Interviewer: The target is a DUF4325 domain-containing protein from unclassified Bdellovibrionales, possibly just one domain of it: MIIRLVEIAGEFCTRRNMPALAEIKKILVEKLEKQEPVEISTAGVKILTPSFIDELIPDLINQYGEEKVTSLISFNPPLEGFLKEQISRGVKNRKPR

The starting antibody Fv, numbered sequentially along each chain, is: VH: EVQLEQSGAELMKPGASVKISCKATGYSVTEYDTEWIKQRPGHSLEWIGEIDAQFGLIYYNEKVKGKVTFTADASSNTAYMQLSSLTSEDSAVYYCARDSKAFDYWGQGTTLTVSS VL: DIELTQSPATLSVTPGDSVSLSCRASQSVGENLHWYQQKSHESPRLLIKYASTLASGIPSRFSGSGSGTDFTLSINSVETEDFGVYFCQQFWSSPLTFGGGTKLDIK

The two are predicted to dock like this:
Amino acid sequence: MIIRLVEIAGEFCTRRNMPALAEIKKILVEKLEKQEPVEISTAGVKILTPSFIDELIPDLINQYGEEKVTSLISFNPPLEGFLKEQISRGVKNRKPR
Amino acid sequence: EVQLEQSGAELMKPGASVKISCKATGYSVTEYDTEWIKQRPGHSLEWIGEIDAQFGLIYYNEKVKGKVTFTADASSNTAYMQLSSLTSEDSAVYYCARDSKAFDYWGQGTTLTVSS
Amino acid sequence: DIELTQSPATLSVTPGDSVSLSCRASQSVGENLHWYQQKSHESPRLLIKYASTLASGIPSRFSGSGSGTDFTLSINSVETEDFGVYFCQQFWSSPLTFGGGTKLDIK
């Protein structure tokens, strides 16, 4: 399955569009539960922010484990730089002290 | 240590403009969005809007359209809110806050008094 | 705009009492609701995020529950440091909005 971010969230993907994030997260949860792969396409997106990624991926990693999430959910093109770092930071920020 | 330090209290006349600063320590203003919140005496908190300083993305509450302008300066690690054409309705305490899924750190507040 | 209605407006209690504060949204916000505490002459402080997740450094006597339109902040065995005003905030839809607040007073 391919999720086209621009069709659901538009050209500017930020934390302020919670309805879009909720729709995407619902699809990802369904696919993770069925152990089915999902590709997230960023084609047509002008800005994809760390805040958008932080609302989407770290919670899934905490719920399903990093290995399951990374084996089933992919981005095209792959996340790089600050977006990839945001996943690690988001997971760390959710752990108890 | 994460900290937000706001500029001091302002006493202004109607029709003037004012610029409130919010200096971040312990993180870069480009890492998290900066939120602005108004609190008038006897009223609840009112969200003014936010700025993503990394991408220059700004969301304003429609109720303040044309009243406020957000900017940020990465070199000084400071966010700014400018209020224009001041009226007595602008008299309030103004807060900046960091958005990390929630408003987890707040500045100390800046009291603005607009007197006729 | 999504309106948040908090009740009661004021709640007077003795330290040691357990209390529940209500927040009701004019339309469903899912779990996209935060709770803040504001003591006199202080900035707001984050207590609960996403309806039920305790923020870092917040005592376990605080808890949150609810989804959709009805939300509750609970304080088990109120301490003297807990007096102040409590606000709920939705972040489902722009503009972000806050409730009118519940003042927790000493009886």
């Amino acid at each position: 399955m391919i999720i086209r971010l621009v069709e659901i969230a538009g050209e500017f993907c930020t934390r302020r569009n919670m309805p879009a994030l909720a729709e995407i997260k619902k699809i990802l949860v369904e696919k993770l539960e069925k152990q089915e792969p999902v590709e997230i396409s960023t084609a047509g997106v002008k800005i994809l922010t760390p805040s958008f990624i932080d609302e989407l991926i770290p919670d899934l990693i905490n719920q399903y484990g990093e290995e399951k999430v990374t084996s089933l959910i992919s981005f095209n093109p792959p996340l790089e730089g600050f977006l990839k770092e945001q996943i690690s930071r988001g997971v760390k920020n959710r752990k108890p002290r | 240590e994460v900290q937000l330090e706001q500029s001091g209290a302002e006493l202004m006349k109607p029709g003037a403009s004012v610029k409130i600063s919010c200096k971040a320590t312990g993180y870069s203003v480009t890492e998290y969005d900066t939120e602005w919140i108004k609190q008038r005496p006897g009223h609840s908190l009112e969200w003014i809007g936010e700025i993503d300083a990394q991408f220059g993305l700004i969301y304003y509450n429609e109720k303040v359209k044309g009243k406020v302008t957000f900017t940020a300066d990465a070199s000084s690690n400071t966010a700014y809110m400018q209020l224009s054409s001041l009226t007595s309705e602008d008299s309030a305490v103004y807060y900046c806050a960091r958005d990390s899924k929630a408003f987890d750190y707040w500045g100390q507040g800046t009291t603005l008094t607009v007197s006729s | 705009d999504i309106e948040l209605t908090q009740s009661p407006a004021t709640l007077s209690v003795t330290p040691g009492d357990s209390v529940s504060l209500s927040c009701r949204a004019s339309q469903s916000v899912g779990e996209n609701l935060h709770w803040y505490q504001q003591k006199s002459h202080e900035s707001p402080r984050l207590l609960i995020k996403y309806a039920s997740t305790l923020a870092s450094g917040i005592p376990s006597r605080f808890s949150g529950s609810g989804s959709g339109t009805d939300f509750t902040l609970s304080i088990n065995s109120v301490e003297t440091e807990d007096f102040g005003v409590y606000f709920c905030q939705q972040f489902w839809s722009s503009p972000l909005t806050f409730g009118g607040g519940t003042k927790l007073d000493i009886k």

Designer: Every structure here is modeled, and every binding outcome is a prediction from the modeled interface, not a measurement.

Interviewer: What happens with heavy-chain Y59R/light-chain L96Y?

Designer: The calculation strongly disfavors it. In the parent, Y59 in CDR-H2 hydrogen-bonds to target T14, and both it and L96 in CDR-L3 rest against target R16. The variant has no reliable pose. Positive charge beside R16, or crowding by the new tyrosine, could be responsible. The parent stays.

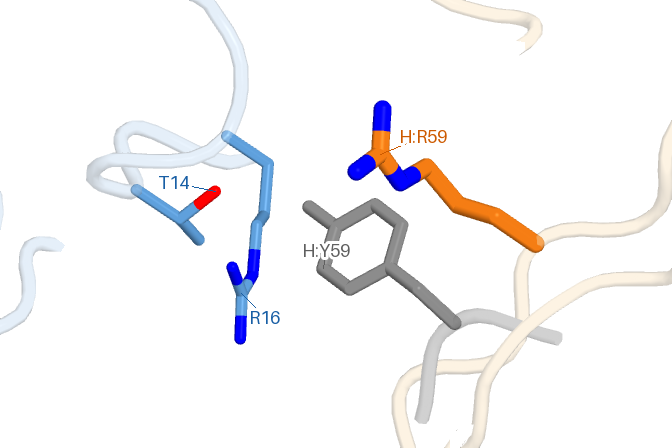
Heavy-chain Y59R near target T14 and R16, with the old side chain gray, the new one orange and target residues blue. In every panel, a dashed line is a polar contact in that particular model; the text counts only contacts that most of the models share.

Interviewer: And heavy-chain D99E/light-chain S94I?

Designer: Predicted binding is improved, and this becomes the parent. E99 in CDR-H3 keeps the salt bridge to target R16, while I94 in CDR-L3 lies against that arginine, where serine made no stable contact. Heavy-chain E35 gains a bridge to R16, and the backbone of heavy-chain S100 hydrogen-bonds to target R15. R16 seems better enclosed, though neither edit can be credited alone.

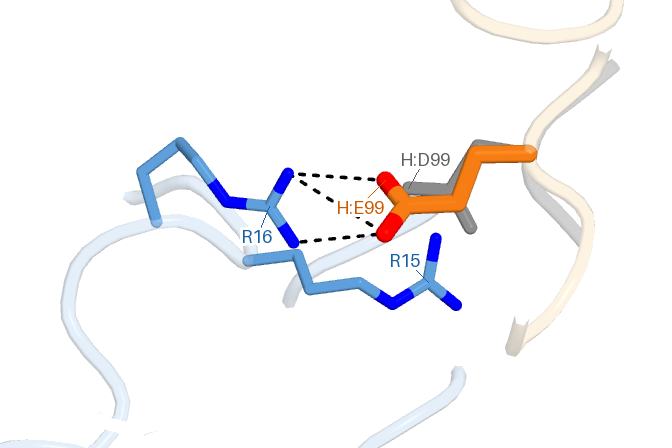
Heavy-chain D99E with target R15 and R16.

Interviewer: What does heavy-chain K101Q do?

Designer: It is expected to enhance affinity, so it carries forward. The CDR-H3 lysine presses its positive charge close to target R94. Glutamine keeps the contact, presumably without the repulsion. Heavy-chain E31 and Y32 also settle against target R89, and light-chain Y50 against target E55, while heavy-chain F55 slips off target P50.

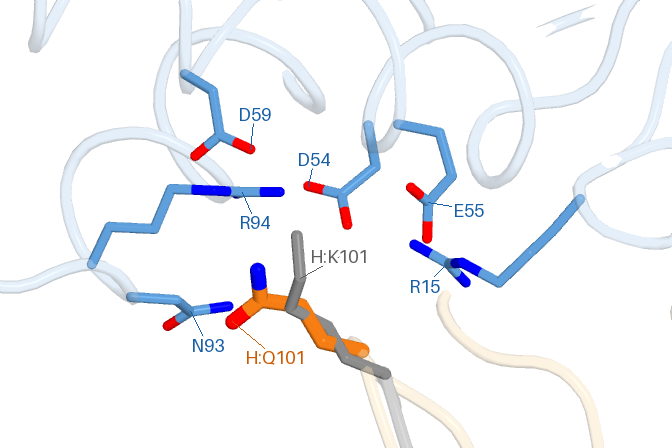
Heavy-chain K101Q among target residues including E55, D59 and R94.

Interviewer: How does heavy-chain D33H/light-chain L96E fare?

Designer: It is a large predicted loss, and the parent stands. Position 33 in CDR-H1 only grazes target S51 either way. E96 replaces leucine's contact with a salt bridge to target R16, but heavy-chain E99 loses its own. The hydrogen bonds from heavy-chain Y59 and S100 to target T14 and R15 also vanish, despite some new packing. Another acid may disrupt an already acidic pocket, though the histidine could contribute.

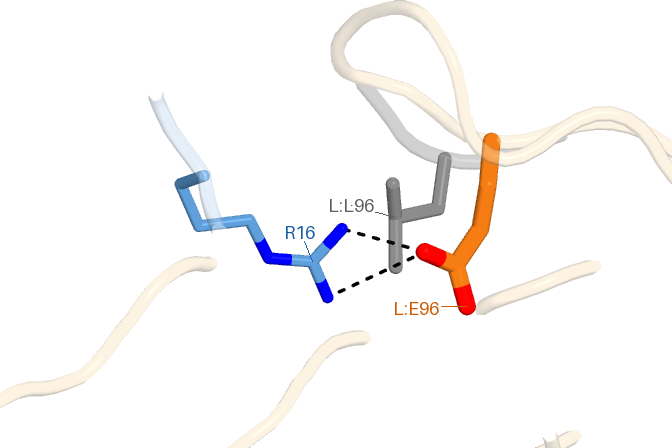
Light-chain L96E beside target R16.

Interviewer: What about heavy-chain E35D/Y59W?

Designer: Predicted binding is essentially unchanged, so we keep the parent. The shorter D35 in CDR-H1 no longer reaches target R16. W59 still covers target T14 and R16 but lacks tyrosine's hydrogen bond. Other contacts shift, including a new hydrogen bond from heavy-chain Q101 to target D59, which may compensate.

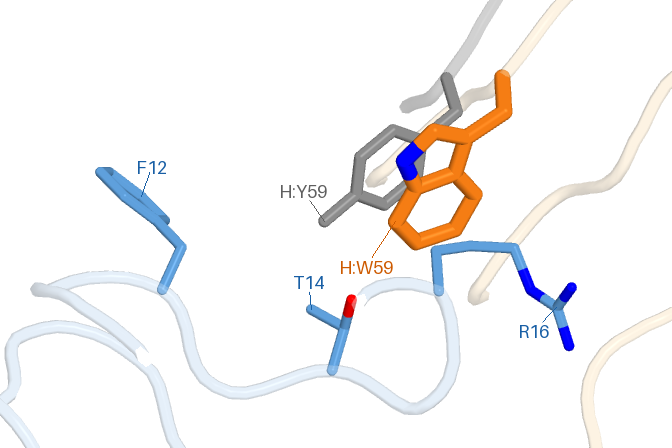
Heavy-chain Y59W with target F12, T14 and R16.

Interviewer: Take heavy-chain E31D/F55V.

Designer: That pair is predicted to boost binding and becomes the parent. D31 in CDR-H1 retains the salt bridge to target R89. V55 in CDR-H2 gives up phenylalanine's contact with target T49 but keeps I47 and F82, and neighboring heavy-chain Q54 now meets target P50. A smaller hydrophobic residue may let the loop seat better, although the edits come together.

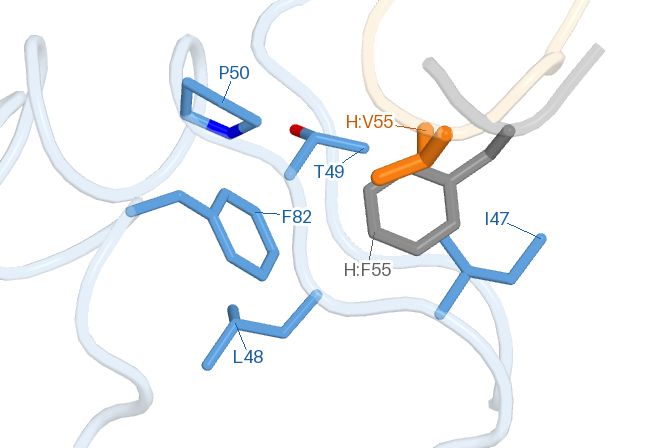
Heavy-chain F55V facing target I47, T49, P50 and F82.

Interviewer: Where does heavy-chain E35Y/Y59H lead?

Designer: To sharply reduced predicted binding, and it is dropped. E35 bridges to target R16, while Y59 lies over R16 and hydrogen-bonds to target T14. The variant cannot be placed with confidence. Since losing that bridge and bond was tolerated with E35D/Y59W, I suspect tyrosine's bulk at 35 or histidine's smaller ring at 59.

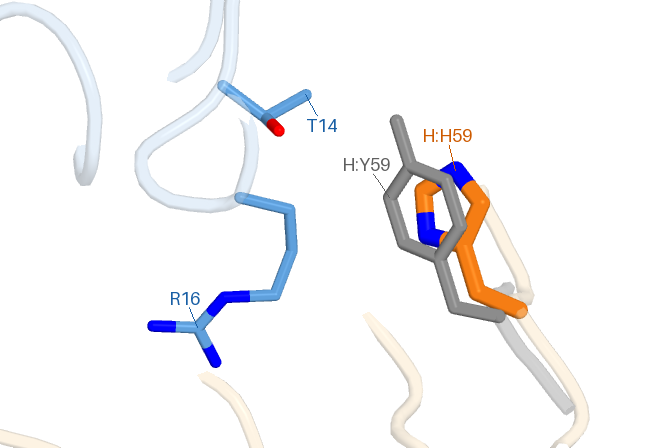
Heavy-chain Y59H, laid onto the parent's pose, near target T14 and R16.

Interviewer: And heavy-chain V55D?

Designer: It is strongly disfavored by the calculation, so valine stays. Valine sits against target I47 and F82, whereas the aspartate variant yields no trustworthy pose. The likely cost is stripping water from a charge against hydrophobic side chains that cannot pair with it.

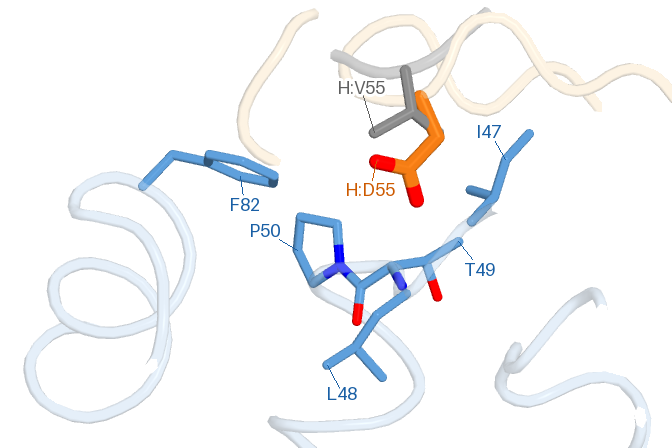
Heavy-chain V55D, laid onto the parent's pose, near target I47 and F82.

Interviewer: What comes of heavy-chain Y105L?

Designer: There is no appreciable predicted change, and the parent remains. This CDR-H3 tyrosine only brushes target R97, and leucine makes no lasting contact. The position appears peripheral.

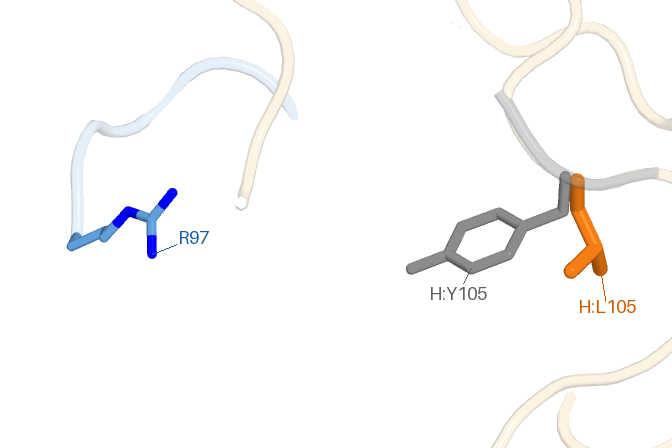
Heavy-chain Y105L near target R97.

Interviewer: How about heavy-chain Q54R/light-chain Y50F?

Designer: It is expected to reduce affinity greatly and is not kept. Q54 lies against target P50 and F82, and Y50 in CDR-L2 hydrogen-bonds to target E55. No dependable pose emerges for the variant. Arginine brings bulk and charge to a nonpolar patch, and phenylalanine lacks the bonding hydroxyl, so either could be the cause.

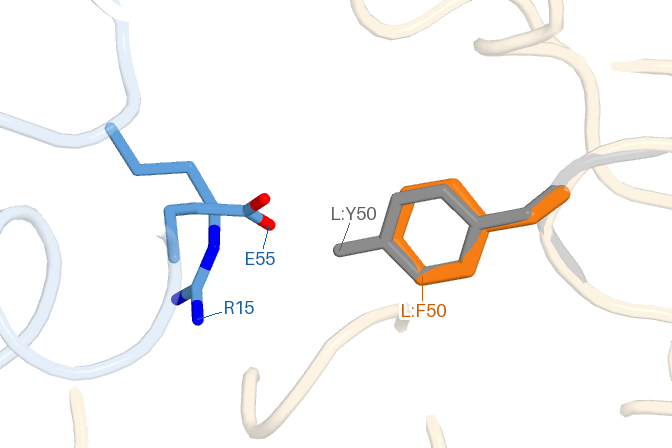
Light-chain Y50F, laid onto the parent's pose, near target R15 and E55.

Interviewer: What is the result of heavy-chain Y105P/light-chain S56R?

Designer: Predicted binding holds about level, leaving the parent in place. Proline loses the faint contact with target R97. R56 in CDR-L2 touches R97 as serine did, now with like charges close together. Perhaps water softens the repulsion at this edge, but the contacts alone don't explain the tolerance.

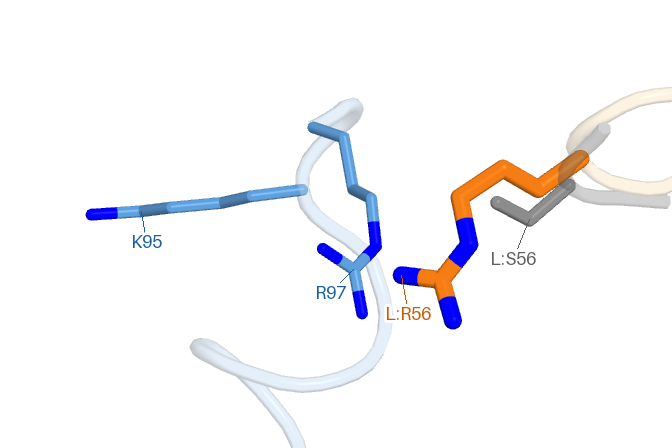
Light-chain S56R near target K95 and R97.

Interviewer: And heavy-chain D31E/E99D?

Designer: The calculation has no clear preference, so the parent stays. Both positions revert to their starting acids and keep their salt bridges, 31 to target R89 and 99 to target R15 and R16. Acid length seems unimportant here. That hints that light-chain S94I and heavy-chain F55V drove their steps' predicted gains, though neither is tested alone.

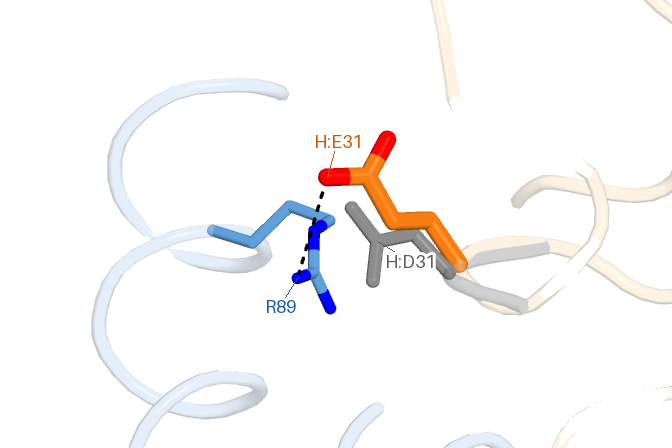
Heavy-chain D31E beside target R89.

Interviewer: What does heavy-chain V55L/E99A give?

Designer: It is predicted to diminish binding and is set aside. Leucine keeps target I47 and F82 and adds T49, but alanine forfeits the bridges to target R15 and R16. Heavy-chain Q54 also leaves target P50, and light-chain Y50 sits less snugly against target E55. The missing acid is a plausible cause, though leucine's size may matter too.

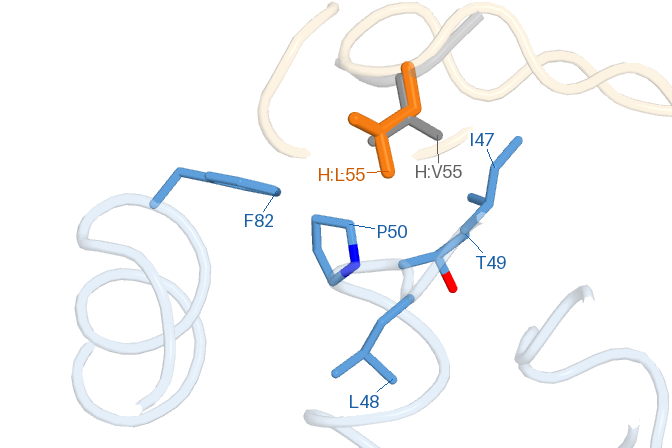
Heavy-chain V55L facing target I47, T49, P50 and F82.

Interviewer: How does heavy-chain S100D turn out?

Designer: As a large predicted loss, so serine is retained. This CDR-H3 residue hydrogen-bonds to target R15 through its backbone, and the variant has no convincing pose. Aspartate could in principle make the same bond, so I infer that its side chain fits poorly, perhaps repelled by nearby target D54.

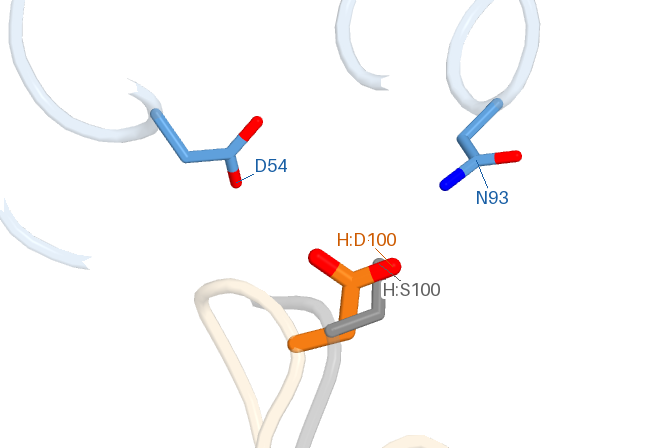
Heavy-chain S100D near target D54 and N93.

Interviewer: And heavy-chain D31G/light-chain L96I?

Designer: Predicted binding is about the same, and the parent is kept. Glycine loses the salt bridge to target R89 and merely skims Q86 and R89, while isoleucine takes over leucine's contact with target R16. The R89 bridge looks dispensable, unless isoleucine offsets its loss.

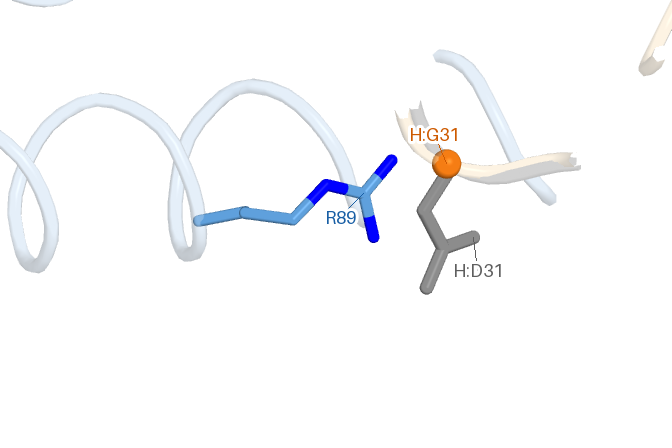
Heavy-chain D31G beside target R89.

Interviewer: Which design is best overall?

Designer: The one carrying heavy-chain E31D/F55V/D99E/K101Q and light-chain S94I. Its interface is confidently modeled, and predicted binding is greatly improved over the start: VH: EVQLEQSGAELMKPGASVKISCKATGYSVTDYDTEWIKQRPGHSLEWIGEIDAQVGLIYYNEKVKGKVTFTADASSNTAYMQLSSLTSEDSAVYYCARESQAFDYWGQGTTLTVSS VL: DIELTQSPATLSVTPGDSVSLSCRASQSVGENLHWYQQKSHESPRLLIKYASTLASGIPSRFSGSGSGTDFTLSINSVETEDFGVYFCQQFWSIPLTFGGGTKLDIK

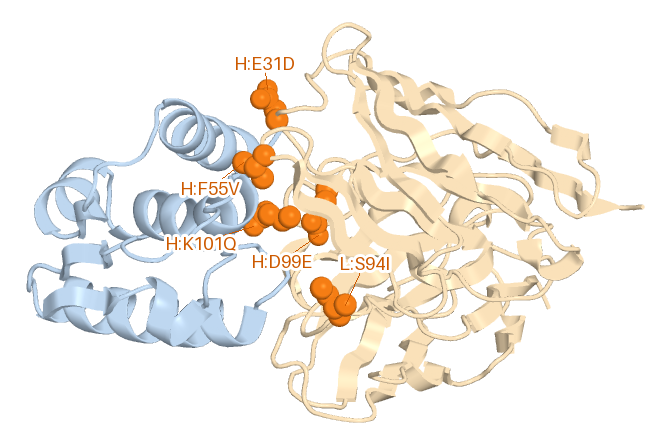
The final complex, with the target pale blue, the binder pale orange and side chains that differ from the start as orange spheres.

Interviewer: So what does this target want from a binder?

Designer: The predictions favor enclosing target R16 with both charge and nonpolar surface. Heavy-chain E35, E50 and an acid at 99 supply the salt bridges, with 99 also reaching target R15. A large aromatic at heavy-chain 59 and aliphatic residues at light-chain 94 and 96 line the pocket.

They also favor a compact hydrophobic residue at heavy-chain 55 against target I47 and F82, serine at heavy-chain 100, and neutral glutamine at heavy-chain 101 beside target R94. Light-chain F91 and W92 cover target M18, with W92 extending to P19 and A22, though neither is varied. Heavy-chain 31 and 105 and light-chain 56 appear forgiving.

The clearest things to avoid are aspartate at heavy-chain 55 or 100 and lysine at heavy-chain 101. Paired edits also argue for caution about crowding or adding charge to the R16 pocket, removing the acid at heavy-chain 99, placing arginine at heavy-chain 54, or losing the light-chain Y50 hydroxyl that bonds to target E55.